Researcher: The target is TnpV from Bacillaceae: MKNTLTYFKNKKGQLIPEIQTSNDPKYARPLGKWGKMALKYLQETNPIRFMELQMNGTLQEKMHKINDQAADKFLLIFDQLVEKDPAPITEDVLVKTRHLNHLKLQAEEFVRNEIYESLASQIPNDPY

The starting nanobody, numbered sequentially along its chain, is: EVQLLESGGGLVQPGGSLRLSCAASGRTSVALVMGWFRQAPGKGREFVATIYLYFDYIYYGDSVKGRFTISRDNSKNTAYLQMNSLRAEDTAVYYCAASKRAYGPVYNPEFYAYWGQGTQVTVSS

Backbone model:
Amino acid sequence: MKNTLTYFKNKKGQLIPEIQTSNDPKYARPLGKWGKMALKYLQETNPIRFMELQMNGTLQEKMHKINDQAADKFLLIFDQLVEKDPAPITEDVLVKTRHLNHLKLQAEEFVRNEIYESLASQIPNDPY
Amino acid sequence: EVQLLESGGGLVQPGGSLRLSCAASGRTSVALVMGWFRQAPGKGREFVATIYLYFDYIYYGDSVKGRFTISRDNSKNTAYLQMNSLRAEDTAVYYCAASKRAYGPVYNPEFYAYWGQGTQVTVSS
């Protein structure tokens, strides 16, 4: 198998090498909100680790993995919160919506904190 | 108990459009996820689209992506399926489905505990 650099031309007419981060098509898709949040946090708090992952071509795979795991965890936590604190039985849609939005914010805070703690405690090459 | 009532089915020419509605009612209208499935004669039930009522999550089956749009109006407890660029293979009975759970396999009919009676969509010349 031959690795051949390809180039694209940017808006200024410069030839820029196309750097492959993954050949797996499941990582060519856009990141979701959790992955974008994780990426931003990594860039801001550990730029050396960010550059390592970018240079070795695993950044997109790792961010997508975090994104997908966080999305699943969010829904699981939300279900647990609704089970413990069900929406009021009412015909008033606004009351029900406010309650569920409150639980949504709680689930989001939980997941966000887990992502931040995971990235803050990480040793290079995923010790666990 | 959640009760679902579909409307908006009918006969349409290829390339045409239809808009399906699914109204949820009952004292337990606490559905968190609503979706659409379809069943053509002699075929199994196929996932069409699903929407989370309180999040920004929307999912489409591969055969309808780009042509169908799911949306919701929580003030009316209603989900909508806008079907554009209809083809003969879209002919089916369309079923609305709902779940009180947010976590699970939304493409799988077994995730949904509540079902409407279905509305016929026929695409022919």
């Amino acid at each position: 198998m031959k690795n051949t650099l390809t180039y694209f031309k940017n808006k200024k007419g410069q030839l820029i090498p196309e750097i492959q981060t993954s050949n797996d098509p499941k990582y060519a898709r856009p990141l979701g909100k959790w992955g974008k949040m994780a990426l931003k946090y990594l860039q801001e708090t550990n730029p050396i680790r960010f550059m390592e992952l970018q240079m070795n071509g695993t950044l997109q795979e790792k961010m997508h993995k975090i994104n997908d795991q966080a999305a699943d965890k969010f829904l699981l936590i939300f279900d647990q919160l609704v089970e413990k604190d069900p929406a009021p039985i009412t015909e008033d849609v606004l009351v029900k919506t406010r309650h569920l939005n409150h639980l949504k914010l709680q689930a989001e805070e939980f997941v966000r904190n887990e992502i931040y703690e995971s990235l803050a405690s990480q040793i290079p090459n995923d010790p666990y | 108990e959640v009760q679902l009532l579909e409307s908006g089915g009918g006969l349409v020419q290829p390339g045409g459009s239809l808009r399906l509605s699914c109204a949820a009612s009952g004292r337990t209208s606490v559905a968190l996820v609503m979706g659409w499935f379809r069943q053509a004669p002699g075929k199994g039930r196929e996932f069409v689209a699903t929407i989370y009522l309180y999040f920004d999550y929307i999912y489409y089956g591969d055969s309808v992506k780009g042509r169908f749009t799911i949306s919701r109006d929580n003030s009316k407890n209603t989900a909508y399926l806008q079907m554009n660029s209809l083809r003969a293979e879209d002919t089916a009975v369309y079923y609305c489905a709902a779940s009180k759970r947010a976590y699970g396999p939304v493409y799988n009919p077994e995730f949904y505990a509540y079902w409407g009676q279905g509305t016929q969509v026929t695409v022919s010349s």

Modeller: All structures and binding outcomes here are predictions, with no affinity measurements behind them.

Researcher: What does T28->K do in the binder's CDR1?

Modeller: Predicted binding is essentially unchanged. Neither threonine nor lysine makes lasting contact with the target, so the starting sequence remains the working design.

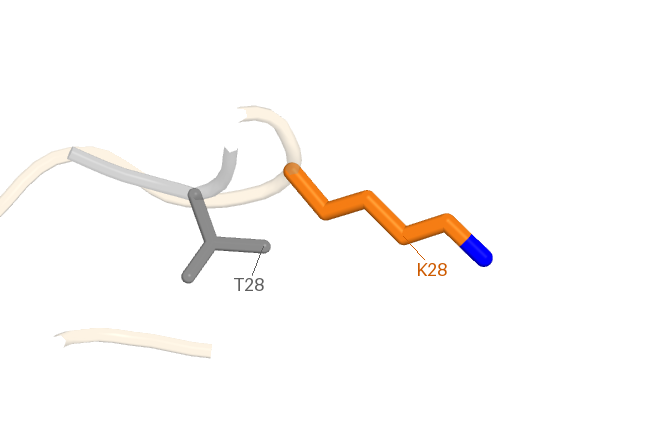
T28->K, with no target residue near enough to draw; close-ups show old side chains gray, new ones orange and target residues blue. Only one of the repeated predictions is pictured each time, with dashes for its possible hydrogen bonds; some don't hold up in repeat predictions, and the text doesn't count them.

Researcher: What about L32->N + Y54->L + Y57->I, across CDR1 and CDR2?

Modeller: Predicted binding is much weaker, and the variant cannot be placed reliably. In the working design, L32 lies against target F78 and L100, Y54 against T97 and L100, and Y57 against L75. Disturbing this largely nonpolar packing may be the cause, but no single replacement can be blamed. The set is dropped.

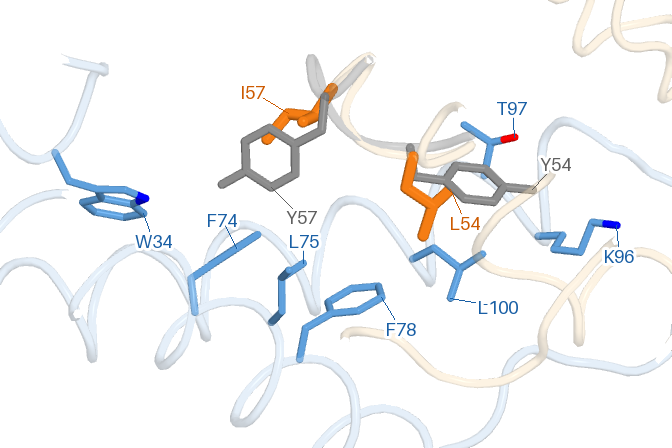
Y54->L and Y57->I, laid onto the earlier pose, near target F74, L75, F78, T97 and L100.

Researcher: How does Y52->T in CDR2 fare?

Modeller: Predicted affinity is far lower, with no dependable binding geometry. The tyrosine rests on target L75, and short, branched threonine may be unable to reach it. Y52 stays.

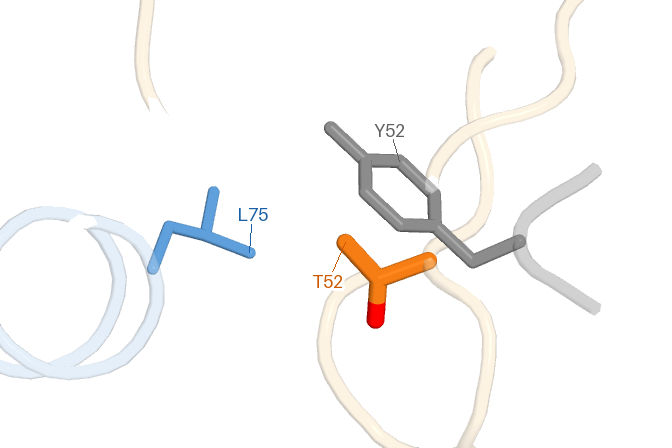
Y52->T beside target L75.

Researcher: What happens with T28->K + S29->M + Y103->R?

Modeller: Predicted binding is improved, and this becomes the working design. In CDR3, R103 keeps the tyrosine's packing on target L75 and L76 and its backbone hydrogen bond to D79, while turning the contact with D72 into a salt bridge. Arginine suits this spot, having a nonpolar stem for the leucines and a positive tip for the aspartate.

CDR1 also engages. K28 grazes target I89 and K96, while M29 forms a backbone hydrogen bond to K96, which serine only brushed. Binder G26 gains one to K96 too, and R27 settles against target T90, pairing backbone to backbone. The credit belongs to the set as a whole.

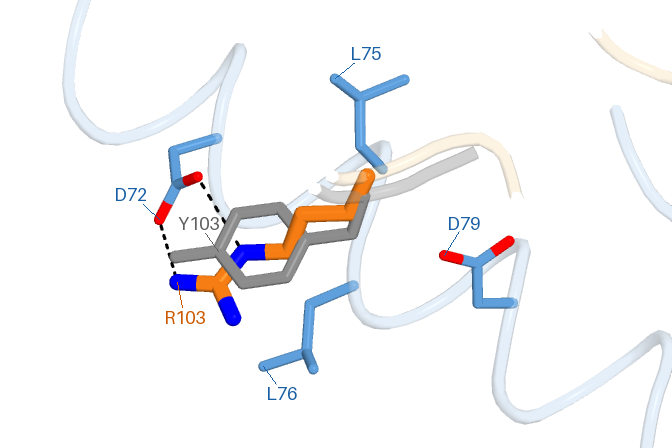
Y103->R among target D72, L75, L76 and D79.

Researcher: And G26->N + V30->F + Y52->R?

Modeller: That combination is predicted to weaken binding, so it is set aside. F30 extends the valine's contact with target L100 to V82 and A87, and R52 leans on L75 more than the tyrosine does. But N26 loses glycine's backbone bond to K96, binder R27 lets go of T90, and binder L32 leaves L100. The loosening of CDR1 probably outweighs the added packing, though which replacement causes it is unclear.

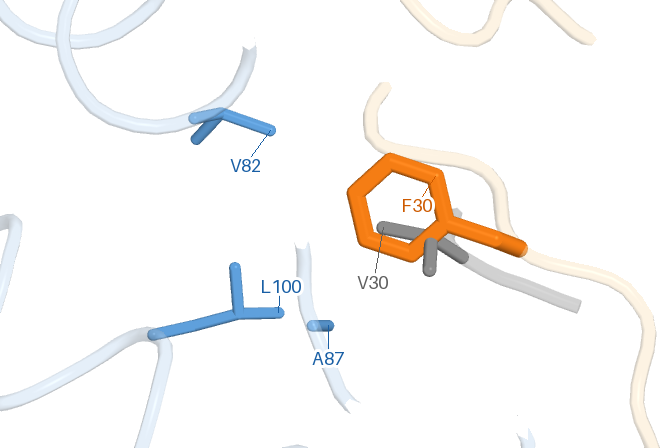
V30->F near target V82, A87 and L100.

Researcher: What does A102->K do in CDR3?

Modeller: It is predicted to bind far worse, and no trustworthy complex emerges. A102 makes a backbone hydrogen bond to target D79. A lysine might seem a good partner for that acid, but this close approach may leave no room for a long side chain. Alanine is retained.

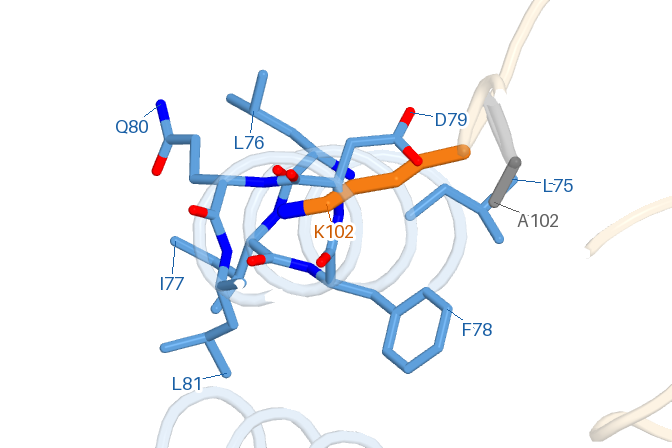
A102->K, laid onto the earlier pose, beside target residues L75 through L81.

Researcher: How about Y54->M in CDR2?

Modeller: Predicted affinity is about the same. The tyrosine covers target T97 and L100, whereas methionine covers L100, N101 and K104, and both make a backbone hydrogen bond to K104. A flexible nonpolar chain apparently can stand in for the ring here. The working design keeps Y54.

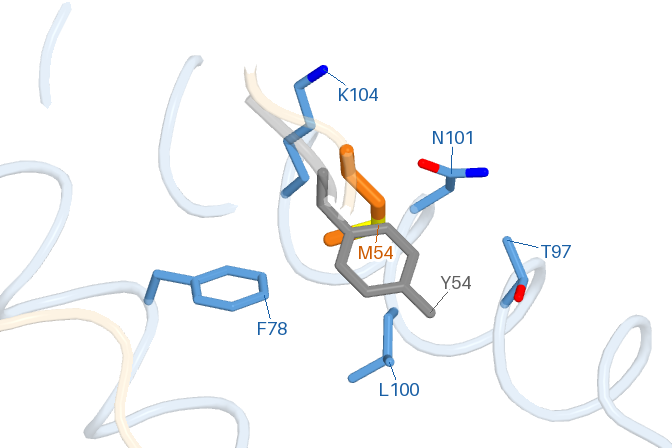
Y54->M near target F78, T97, L100, N101 and K104.

Researcher: What comes of L32->D in CDR1?

Modeller: Predicted binding is reduced. Aspartate gives up the leucine's packing on target F78 and L100 and puts a negative charge near target D79. Binder R27 also loses its packing on T90, and V30 on L100. Lost hydrophobic contact and charge repulsion are both plausible causes, and L32 stays.

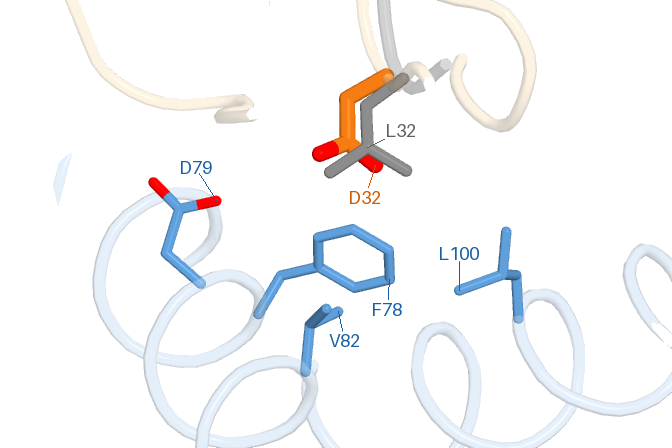
L32->D near target F78, D79, V82 and L100.

Researcher: And Y57->G in CDR2?

Modeller: Predicted binding is stronger, making this the working design. The tyrosine only skims target W34, A71, F74 and L75, and glycine has no persistent contact. Binder Y54 even loses its backbone bond to K104, so the contacts do not explain the gain. Removing a loosely seated ring may let the loop sit more comfortably.

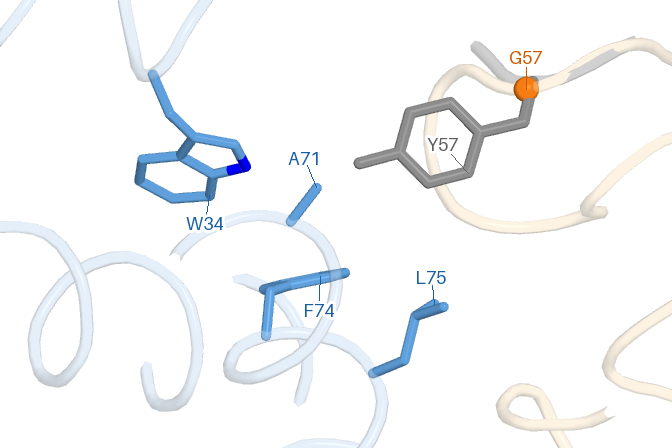
Y57->G near target W34, A71, F74 and L75.

Researcher: What is the effect of F55->A in the same loop?

Modeller: Predicted affinity is higher, and the replacement is carried forward. Phenylalanine lies against target F74, L75 and F78, while alanine retains just F74. Binder Y54, however, now reaches F78 and N101 as it leaves T97. The binder's framework residue N74 gains a backbone hydrogen bond to T97, although its K28 loses packing on I89. The smaller side chain seems to allow a better fit, with the neighbouring ring taking over F78.

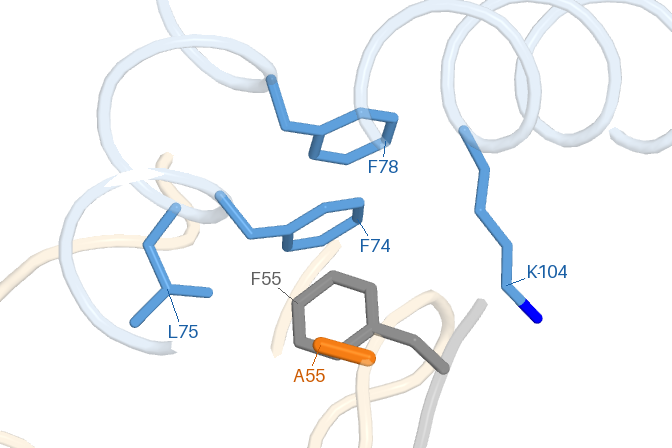
F55->A near target F74, L75, F78 and K104.

Researcher: How does R27->W + L32->M + R103->Y compare?

Modeller: It is predicted to bind worse, and the working design stands. W27 preserves the arginine's contacts with target I89, T90, E91 and K96 and adds a hydrogen bond to E91. M32 keeps F78 and L100 and adds V82, and binder D56 now meets target K33. Y103 holds on to L75, L76 and D79 but cannot form the salt bridge with D72. That loss is a likely cause, though the trial does not isolate it.

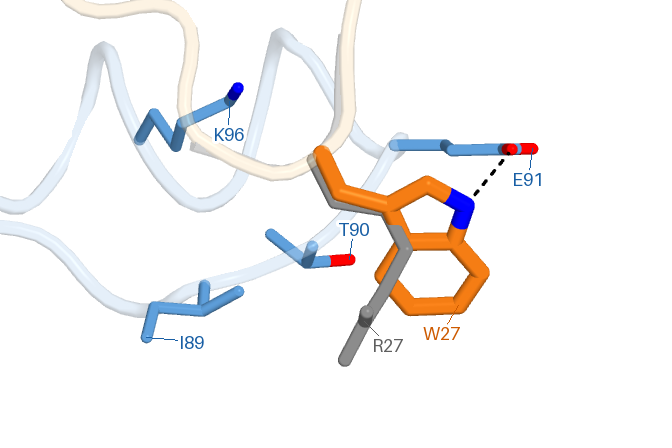
R27->W beside target I89, T90, E91 and K96.

Researcher: What about R27->S in CDR1?

Modeller: Predicted binding is effectively unchanged, so R27 remains. Like arginine, serine sits against target I89, T90 and E91, with backbone hydrogen bonds to T90 and K96. Since tryptophan makes these contacts too, this position seems to work mainly through its backbone.

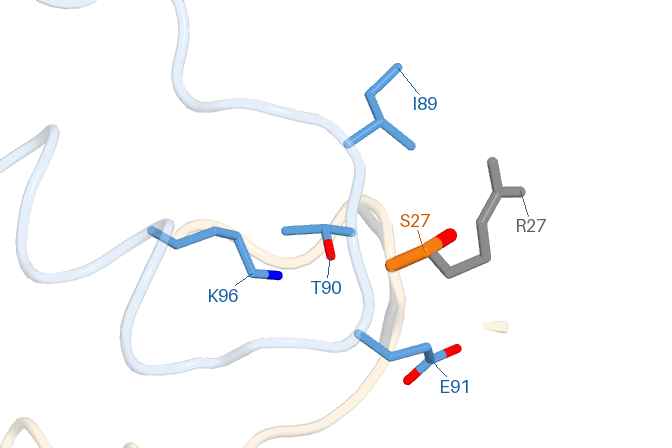
R27->S beside target I89, T90, E91 and K96.

Researcher: What happens with R103->F in CDR3?

Modeller: Predicted affinity is much lower, and arginine is kept. Phenylalanine touches target D72 and L75, but the salt bridge, the L76 packing and the backbone bond to D79 all disappear. Binder A102 picks up L75, while R27 loses its backbone bond to K96. A ring with neither charge nor hydroxyl offers the aspartate no polar partner, which probably unsettles the loop.

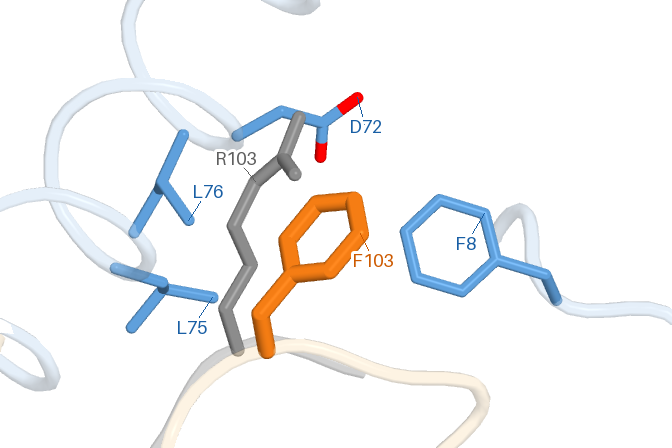
R103->F, with the old binder laid onto the new pose, near target F8, D72, L75 and L76.

Researcher: And V30->T + Y54->F + R103->S?

Modeller: Predicted binding is far weaker, so none of these is adopted. T30 trades the valine's faint contact with target A87 and L100 for a faint one with D79. F54 keeps F78 and L100, exchanging N101 for F74 and K104. S103 hydrogen-bonds to D72 and touches D68, but forfeits the salt bridge, both leucines and the bond to D79. Binder D56 gains target K33, and R27 loses its bond to K96. The losses at 103 fit the previous trial, although the other replacements may contribute.

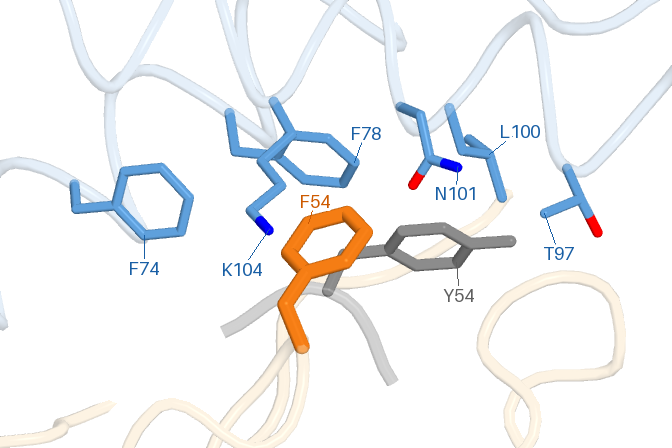
Y54->F near target F74, F78, T97, L100, N101 and K104.

Researcher: What does Y52->E do in CDR2?

Modeller: Predicted binding is roughly unchanged, and Y52 stays. Glutamate rests on target L75 as tyrosine does, presumably through its methylene groups. Arginine also reaches L75, so the threonine result may reflect length or branching more than a need for a ring, though it comes from an earlier design.

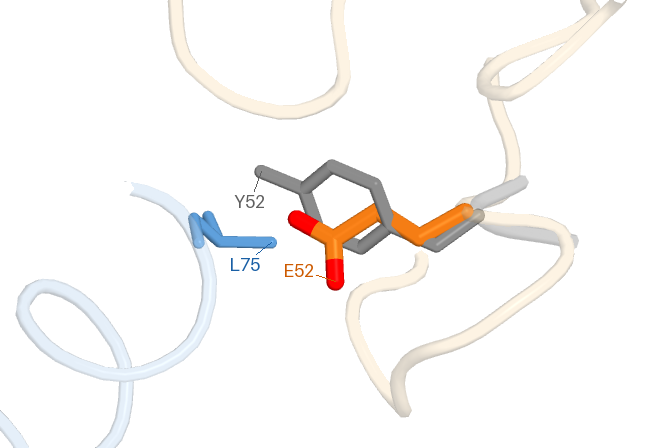
Y52->E beside target L75.

Researcher: Which design is best overall?

Modeller: It is the one carrying T28->K + S29->M + F55->A + Y57->G + Y103->R. Its predicted binding is far stronger than that of the starting design, and its interface is modelled with confidence. Its sequence is: EVQLLESGGGLVQPGGSLRLSCAASGRKMVALVMGWFRQAPGKGREFVATIYLYADGIYYGDSVKGRFTISRDNSKNTAYLQMNSLRAEDTAVYYCAASKRARGPVYNPEFYAYWGQGTQVTVSS

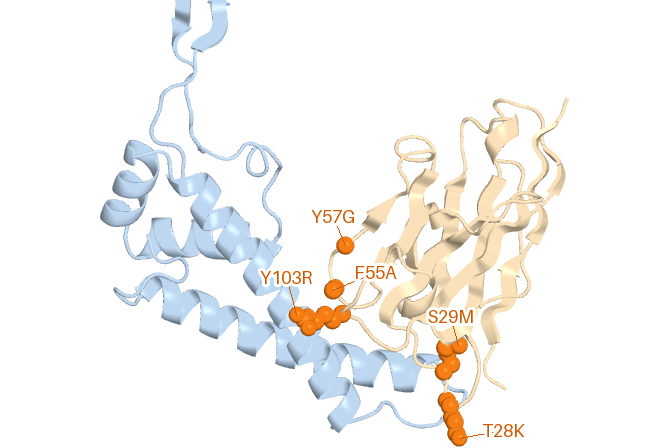
The final complex, with the target pale blue, the binder pale orange and side chains that differ from the start as orange spheres.

Researcher: What does this target want from a binder?

Modeller: The predictions favor arginine at binder position 103, pairing with target D72 and lying across L75 and L76. Beside it they favor a small residue at 102, with both backbones bonding to target D79.

The target's F78 and L100 call for hydrophobic cover, from leucine at binder 32 and tyrosine or, in an earlier design, methionine at 54. Position 52 appears to need enough length to reach target L75, while 55 and 57 do better with alanine and glycine than with their original rings.

In CDR1, the predictions favor preserving the backbone bonds from binder 26, 27 and 29 to target K96, and from 27 to T90, with latitude in the side chain at 27. The binder's framework adds N74 against target T97 and N77 against V93.

They argue against aspartate at binder 32, threonine at 52, lysine at 102 and giving up the arginine at 103. They also warn against added packing that comes at the expense of the salt bridge or the backbone bonds in CDR1.